Refining a minibinder against an SRPBCC family protein

The target is an SRPBCC family protein from Actinomycetota, or possibly one domain of it. The site combines a largely hydrophobic helical stretch, flanked by arginines, with neighboring strands and loops that offer aromatic rings and serine hydroxyls.

Target sequence: MAGGAVDFAVPAEAAYDFLVDPTQRPRWQSSLRAVELRDGWEPGDPVEAGLRWVDVTWPGLRPRMTLTRAERPGLWAESGEWGAFSADLTLTFTPRAAGCRVLADFEVRAAGRWSPLGRVATVAGVRPVLADLRRAARILGAA

The starting binder has three helices and 65 residues: EDYIEDIFKAFKKAIKEIAGDDEDGDDIVEAILYMLWQAEDSNSKEEIVEIAVKIYEIIKEIAEQ

In silico complex, binder last:
Amino acid sequence: MAGGAVDFAVPAEAAYDFLVDPTQRPRWQSSLRAVELRDGWEPGDPVEAGLRWVDVTWPGLRPRMTLTRAERPGLWAESGEWGAFSADLTLTFTPRAAGCRVLADFEVRAAGRWSPLGRVATVAGVRPVLADLRRAARILGAA
Amino acid sequence: EDYIEDIFKAFKKAIKEIAGDDEDGDDIVEAILYMLWQAEDSNSKEEIVEIAVKIYEIIKEIAEQ
């Protein structure tokens, strides 16, 4: 597991609602050009565990994503799959006097003999994940 | 920029030597390119090179198995 924490200047409910919404992901995840929604979910519908979408990345990779936990406003988790790789991300939201703290925990795994690449991808992902969360914090802080 | 593409070509060659002509090699190349691209936004050129070297060393170790 790898990760870190980012402070948000908004209540946990606001941070949760922004971050869990798949239609908002391209605004704060720098690698994403778009998302492709699945199974009839529409913006404004409840975001519940089991929701699936596809992240469309700028390099062309298209991870298949599932929201695995949605415990508003304190925690949500997702999983993604692409080729021999898979990843899990959990965000935990802790209220603070001046907003909330968002803790990210994630791990990237690779299948079979490629498993050491999963560990490298996990370590290499720490800065990008935190940079994306800081971007989200800036967006919400400006609003 | 050209420097990163040269690194990608070296990885592609090394992975194909390990994986042969099968689909595992293509999937691994795509995942490595995504990883390095994502890191490029958040890391210095030197840090990207360090990540690339670590990946290359792992690929070489797998080849020795």

All structures and binding effects described here are computed predictions, and nothing has been measured. Each variant builds on the best design so far, and its substitutions carry forward only if it improves on that design. Target residues are identified as such; all others belong to the binder.

A19M/E30F is predicted to leave binding about the same. On helix 1, methionine rests against target W114 as alanine does. On helix 2, E30 only grazes target L61, whereas phenylalanine lies against target L61 and W82. The added hydrophobic contact brings no net benefit, and the starting design stays.

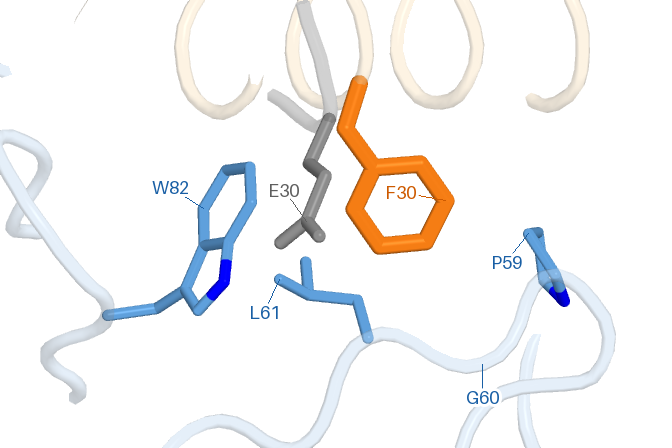
E30F beside target L61 and W82, with the old side chain gray, the new one orange and target residues blue. The close-ups each come from a single predicted structure, whose polar contacts are dashed; some don't hold up in repeat predictions, and the text doesn't count them.

W37Y also makes little difference to predicted binding. The tryptophan on helix 2 covers target S30, S31, W58 and P59, while the smaller tyrosine finds no consistent partner. The contacts do not explain why this is tolerated.

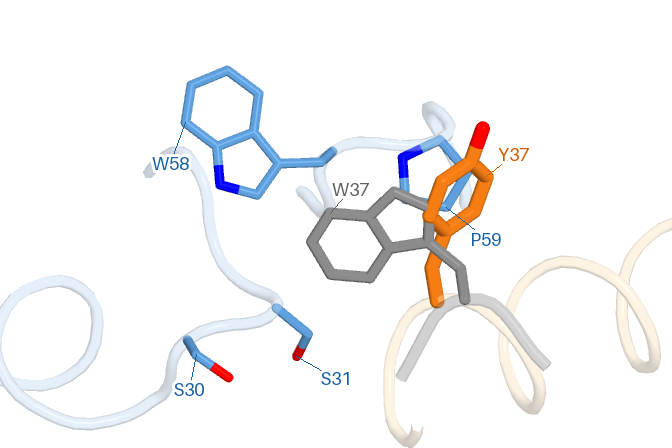
W37Y with target S30, S31, W58 and P59.

With I28M, predicted binding is again essentially unchanged. Both side chains reach from helix 2 to target F85 and W114, so flexible methionine seems an adequate stand-in. Elsewhere, I55 gains target L117, while W37 loses target S30 and I58 loses target V120.

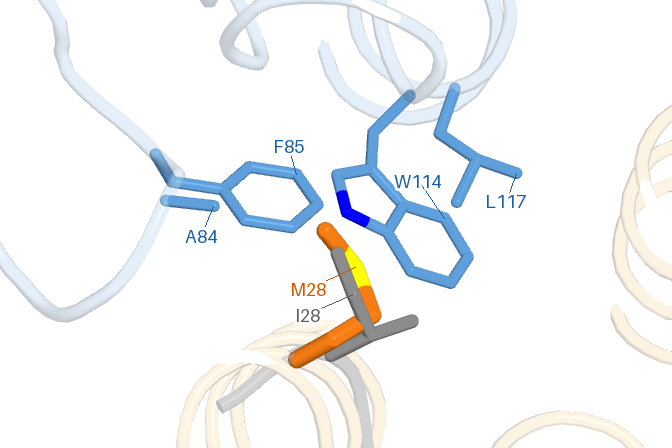
I28M among target F85, W114 and L117.

S42V is predicted to strengthen binding and is kept. At the end of helix 2, both serine and valine sit against target R127 and P128. Valine probably suits the proline ring and the arginine's aliphatic stem better than a hydroxyl does, and the gain comes despite I51 losing target A124.

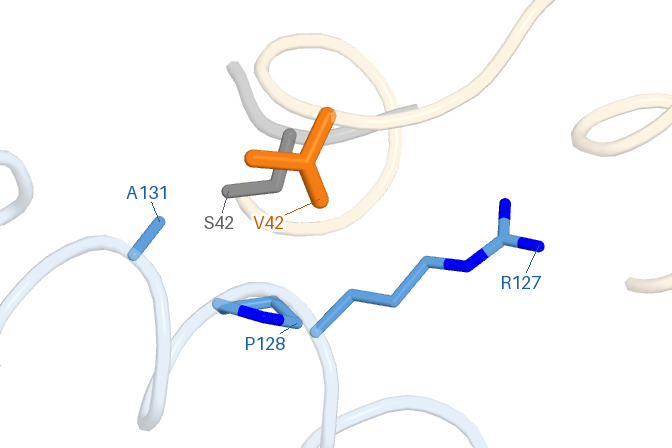
S42V near target R127, P128 and A131.

M35Q/I55W is predicted to weaken binding. M35 on helix 2 lies over target A121 and A124, and I55 on helix 3 brushes target L117 and V120. The variant cannot be placed reliably, so its contacts are unknown. An amide on this nonpolar surface or crowding by tryptophan could be responsible.

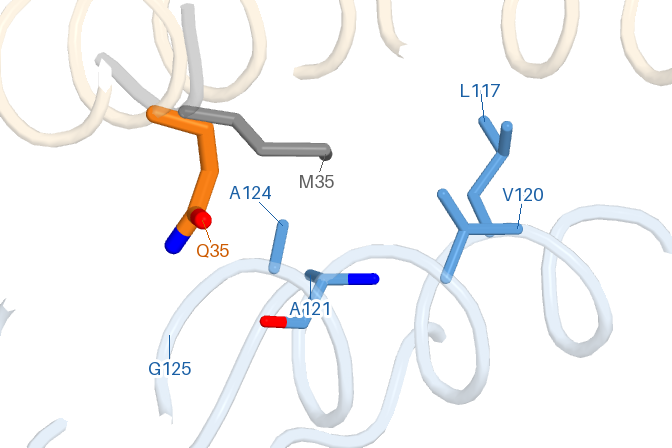
M35Q with target L117, V120, A121 and A124.

Weaker binding is also predicted for I28L/W37S. Leucine keeps target F85 and W114 and adds target L117, but serine trades tryptophan's spread over target S31, W58 and P59 for a glancing touch on that proline. The binder shifts, bringing I62 against target P116. Losing the ring is a plausible cause, though neither substitution is tested alone.

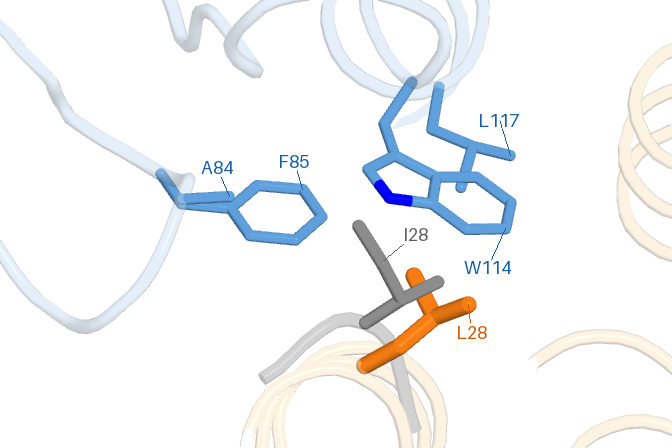
I28L among target F85, W114 and L117.

N43Y is predicted to strengthen binding and carries forward. In the loop between helices 2 and 3, asparagine hydrogen bonds to target R127. Tyrosine instead lies against target A124 and R127 and hydrogen bonds to the alanine's backbone, while the backbone of V42 picks up a bond to the arginine. The ring apparently adds buried surface without sacrificing polar anchoring.

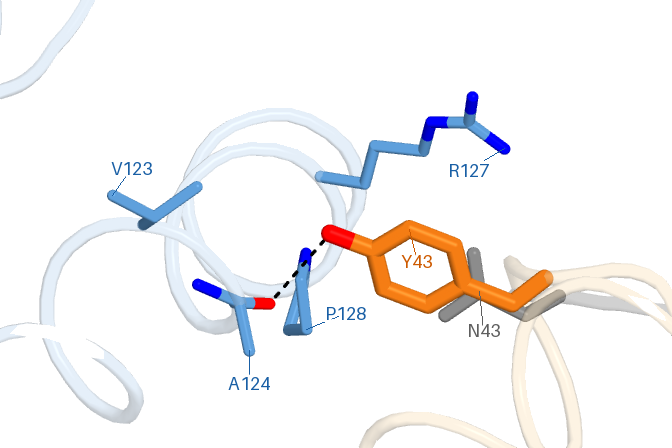
N43Y beside target V123, A124 and R127.

I28V/I51V has no appreciable effect on predicted binding. V28 gives up target L117 but retains target F85 and W114. On helix 3, I51 only skims target V120 and A124, and valine skims just the former, so the trimmed contacts look dispensable.

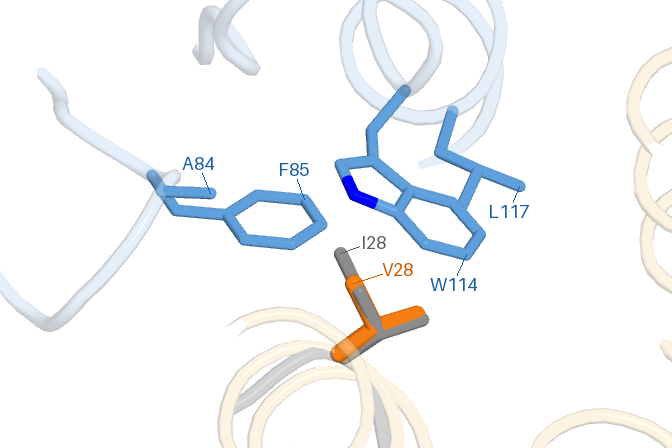
I28V with target F85, W114 and L117.

E47I/I58V, both on helix 3, is predicted to weaken binding. Isoleucine abolishes the salt bridge from E47 to target R127 and offers nothing in return, and Y43 loses its packing against target A124. V58 still meets target P116 and L117, which makes the missing charge pair the likelier, though unproven, explanation.

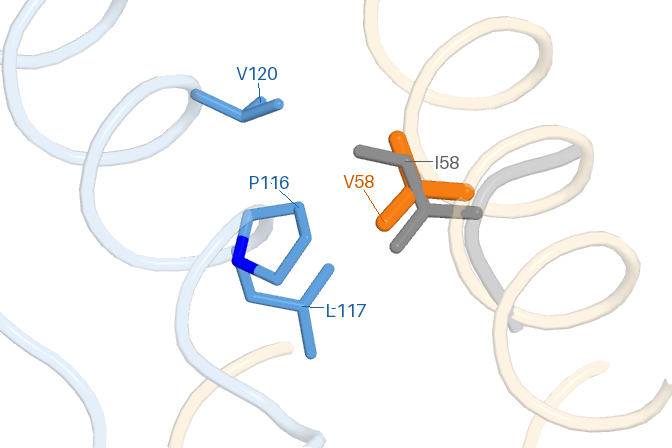
I58V facing target P116, L117 and V120.

For I28V/I62L, predicted binding stays level. V28 again loses only target L117, and leucine on helix 3 takes over isoleucine's contacts with target R113 and W114. Both positions seem to accept modest changes in aliphatic shape.

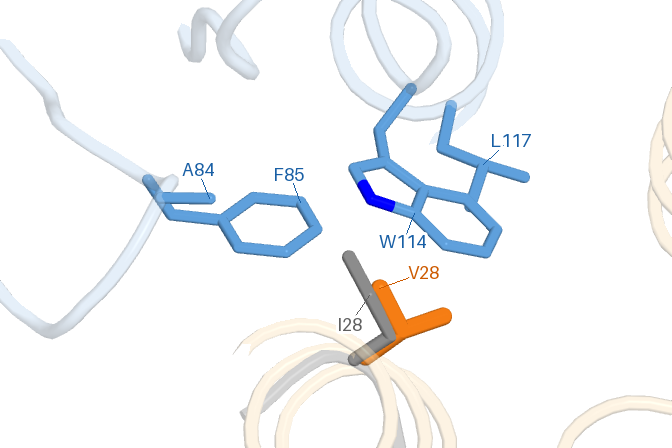
I28V near target A84, F85, W114 and L117.

E30D/D41K is predicted to strengthen binding, and both helix 2 substitutions are kept. Position 30 remains at the fringe of target L61. D41 has no lasting contact in the best design so far, whereas the longer lysine reaches target S30. That reach may help, as may reversing a charge on a very acidic binder.

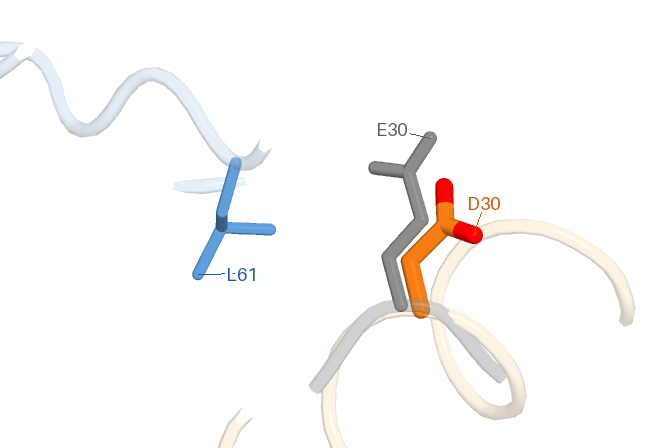
E30D beside target L61.

Y34F leaves predicted binding much as it is and is not adopted here. This helix 2 ring still covers target S31, T57, P59 and L61, but loses its hydrogen bond to the serine. The ring appears to matter more than the hydroxyl.

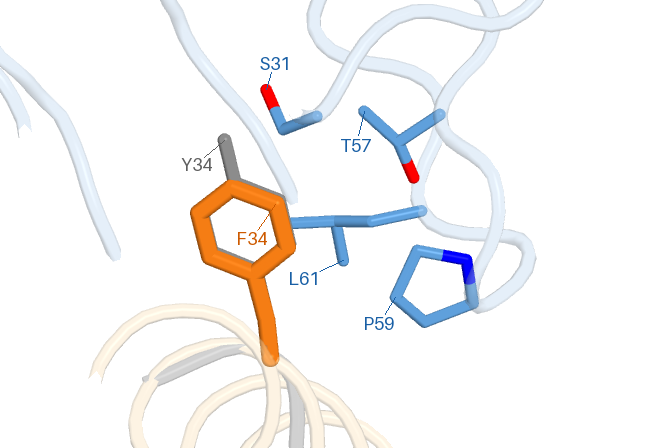
Y34F against target S31, T57, P59 and L61.

No real change in binding is predicted for I18A/D30E. I18 on helix 1 is in marginal contact with target R113 and W114; alanine makes a backbone hydrogen bond to that arginine, which also gains a salt bridge from D22. The restored E30 merely grazes target L61, hinting that K41 matters more in the earlier pair.

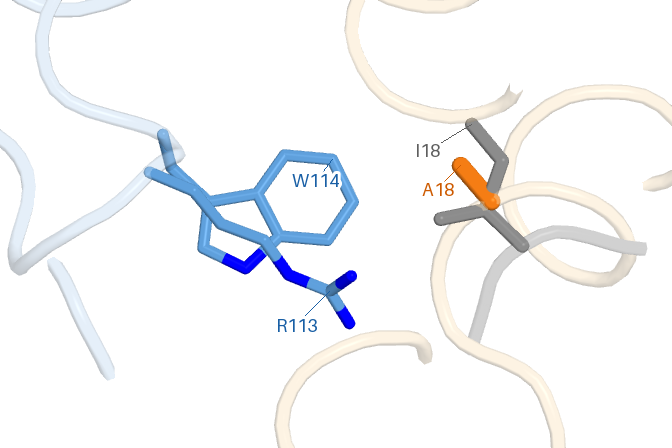
I18A near target R113 and W114.

I15V/W37N is predicted to weaken binding. Valine on helix 1 loses a faint contact with target W114, and asparagine replaces tryptophan's packing against target W58 and P59 with a light touch on the proline. Small polar residues at 37 accompany both this setback and an earlier one, while tyrosine is tolerated. That suggests a preference for aromatic bulk, although each setback involves a second substitution.

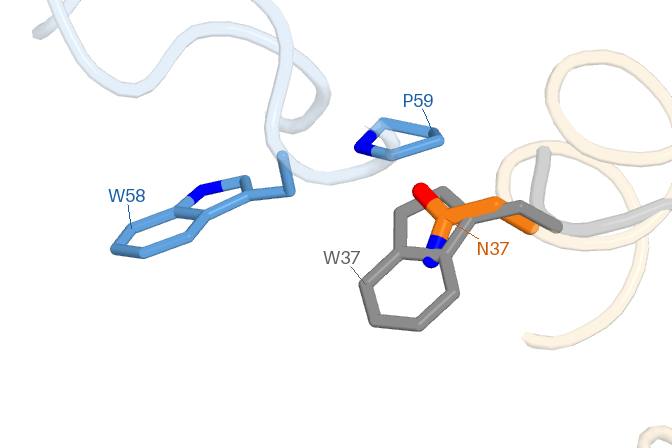
W37N beside target W58 and P59.

Stronger binding is predicted for I28V/V42Y, which becomes the best design so far. Y42 preserves valine's contacts with target R127 and P128, including the backbone hydrogen bond, then extends to target A131 and hydrogen bonds to target S30. V28 keeps target W114 but loses target F85, and D22 pairs with target R113. Since I28V appears in two neutral variants, tyrosine is the more probable contributor.

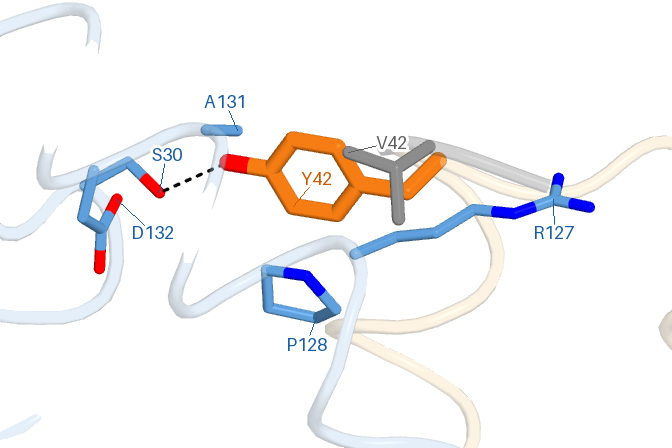
V42Y with target S30, R127, P128 and A131.

I32L/Y34F is predicted to strengthen binding, and both substitutions stay. F34 again retains the ring contacts without the hydrogen bond to target S31. Neither side chain at 32, on helix 2, holds a target contact, but I15 now settles against target W114. With Y34F neutral earlier, leucine may be adjusting the binder's own packing; the direct contacts do not explain the gain.

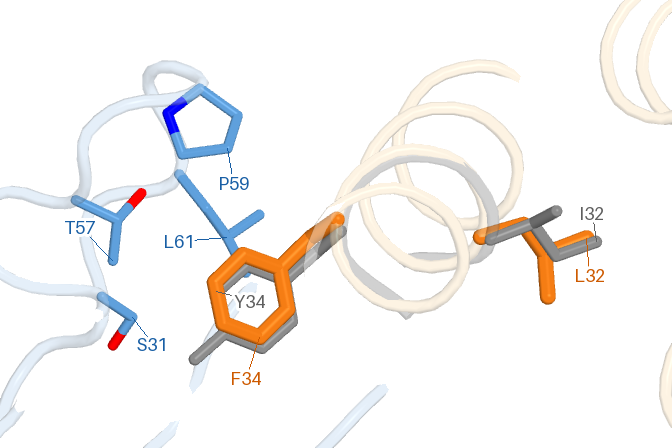
Y34F and I32L with target S31, T57, P59 and L61.

D24E/I59L is also predicted to strengthen binding and is retained. D24 on helix 2 hardly reaches target W114. Glutamate, one methylene longer, lies against that tryptophan, hydrogen bonds to it and forms a salt bridge with target R113. On helix 3, L59 meets target W114 and L117 where isoleucine has no stable contact, and I18 gains target R113. Either substitution, or both, could account for the improvement.

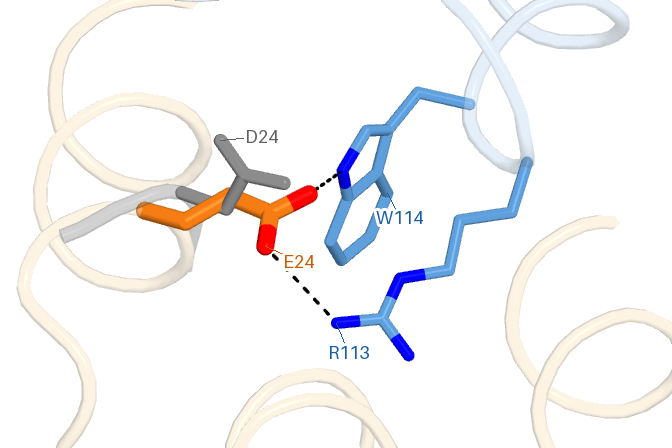
D24E beside target R113 and W114.

V28F is predicted to weaken binding. Valine by now touches both target F85 and W114; phenylalanine adds target A84, A110 and L117, yet M35 loses target A124. The ring may be too bulky here, disturbing the seating of helix 2 even as it touches more residues.

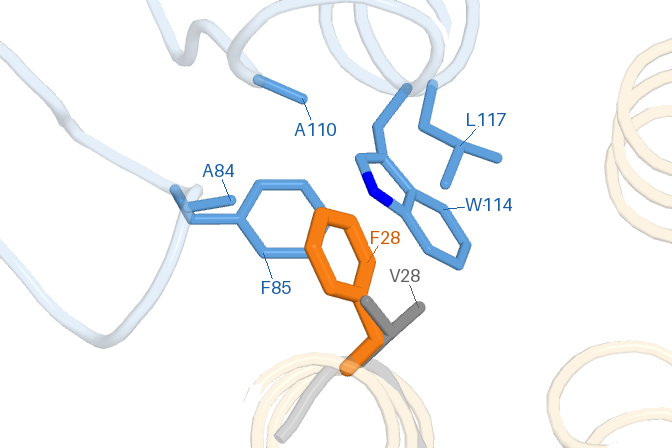
V28F among target A84, F85, A110, W114 and L117.

E24Y/Y43L is predicted to weaken binding severely. Y24 loses all of glutamate's interactions with target R113 and W114. L43 still touches target R127, but gives up the packing against target A124 and the hydrogen bonds tyrosine now makes to the backbone of target V123 and A124. The backbone bond from Y42 to target R127 also disappears. Stripping polar anchors from both ends of the site probably explains the size of the loss.

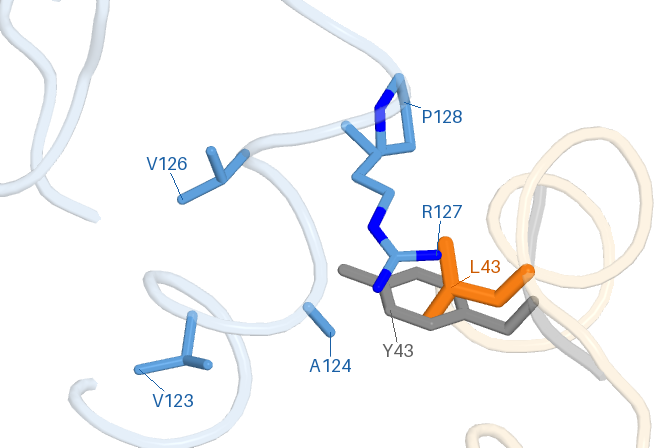
Y43L near target V123, A124 and R127.

The best design overall carries D24E/I28V/E30D/I32L/Y34F/D41K/S42Y/N43Y/I59L. It is predicted to bind far more strongly than the starting design, and its interface is modelled with confidence.

Final sequence: EDYIEDIFKAFKKAIKEIAGDDEEGDDVVDALLFMLWQAEKYYSKEEIVEIAVKIYEILKEIAEQ

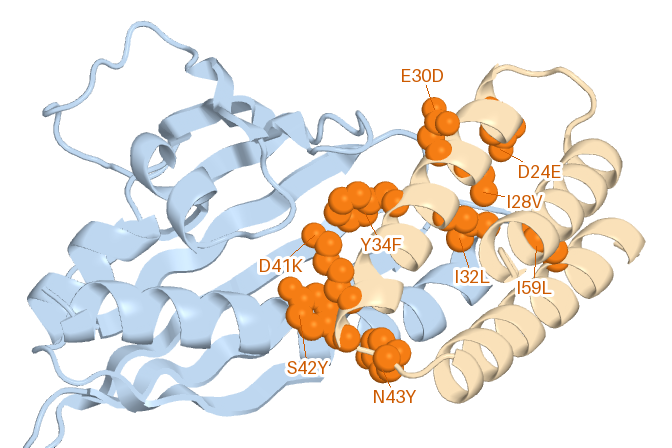
The final complex, with the target pale blue, the binder pale orange and side chains that differ from the start as orange spheres.

The predictions favor a binder anchored at both ends of the target's helical stretch. Around target R113 and W114, they favor glutamate at 24 and aliphatic side chains at 15, 28, 59 and 62. Around target R127, they favor tyrosines at 42 and 43, which combine packing with hydrogen bonds, and an acid at 47. Between these anchors, M35, I55 and I58 cover the nonpolar helix face, while aromatic rings at 34 and 37 cover the loops around target S31 and P59, with no hydroxyl needed at 34.

The clearest thing to avoid is a large ring at 28. With less certainty, because the substitutions come in pairs, the predictions also disfavor small polar residues at 37, glutamine at 35 together with tryptophan at 55, and loss of the polar interactions made by E24, Y43 and E47.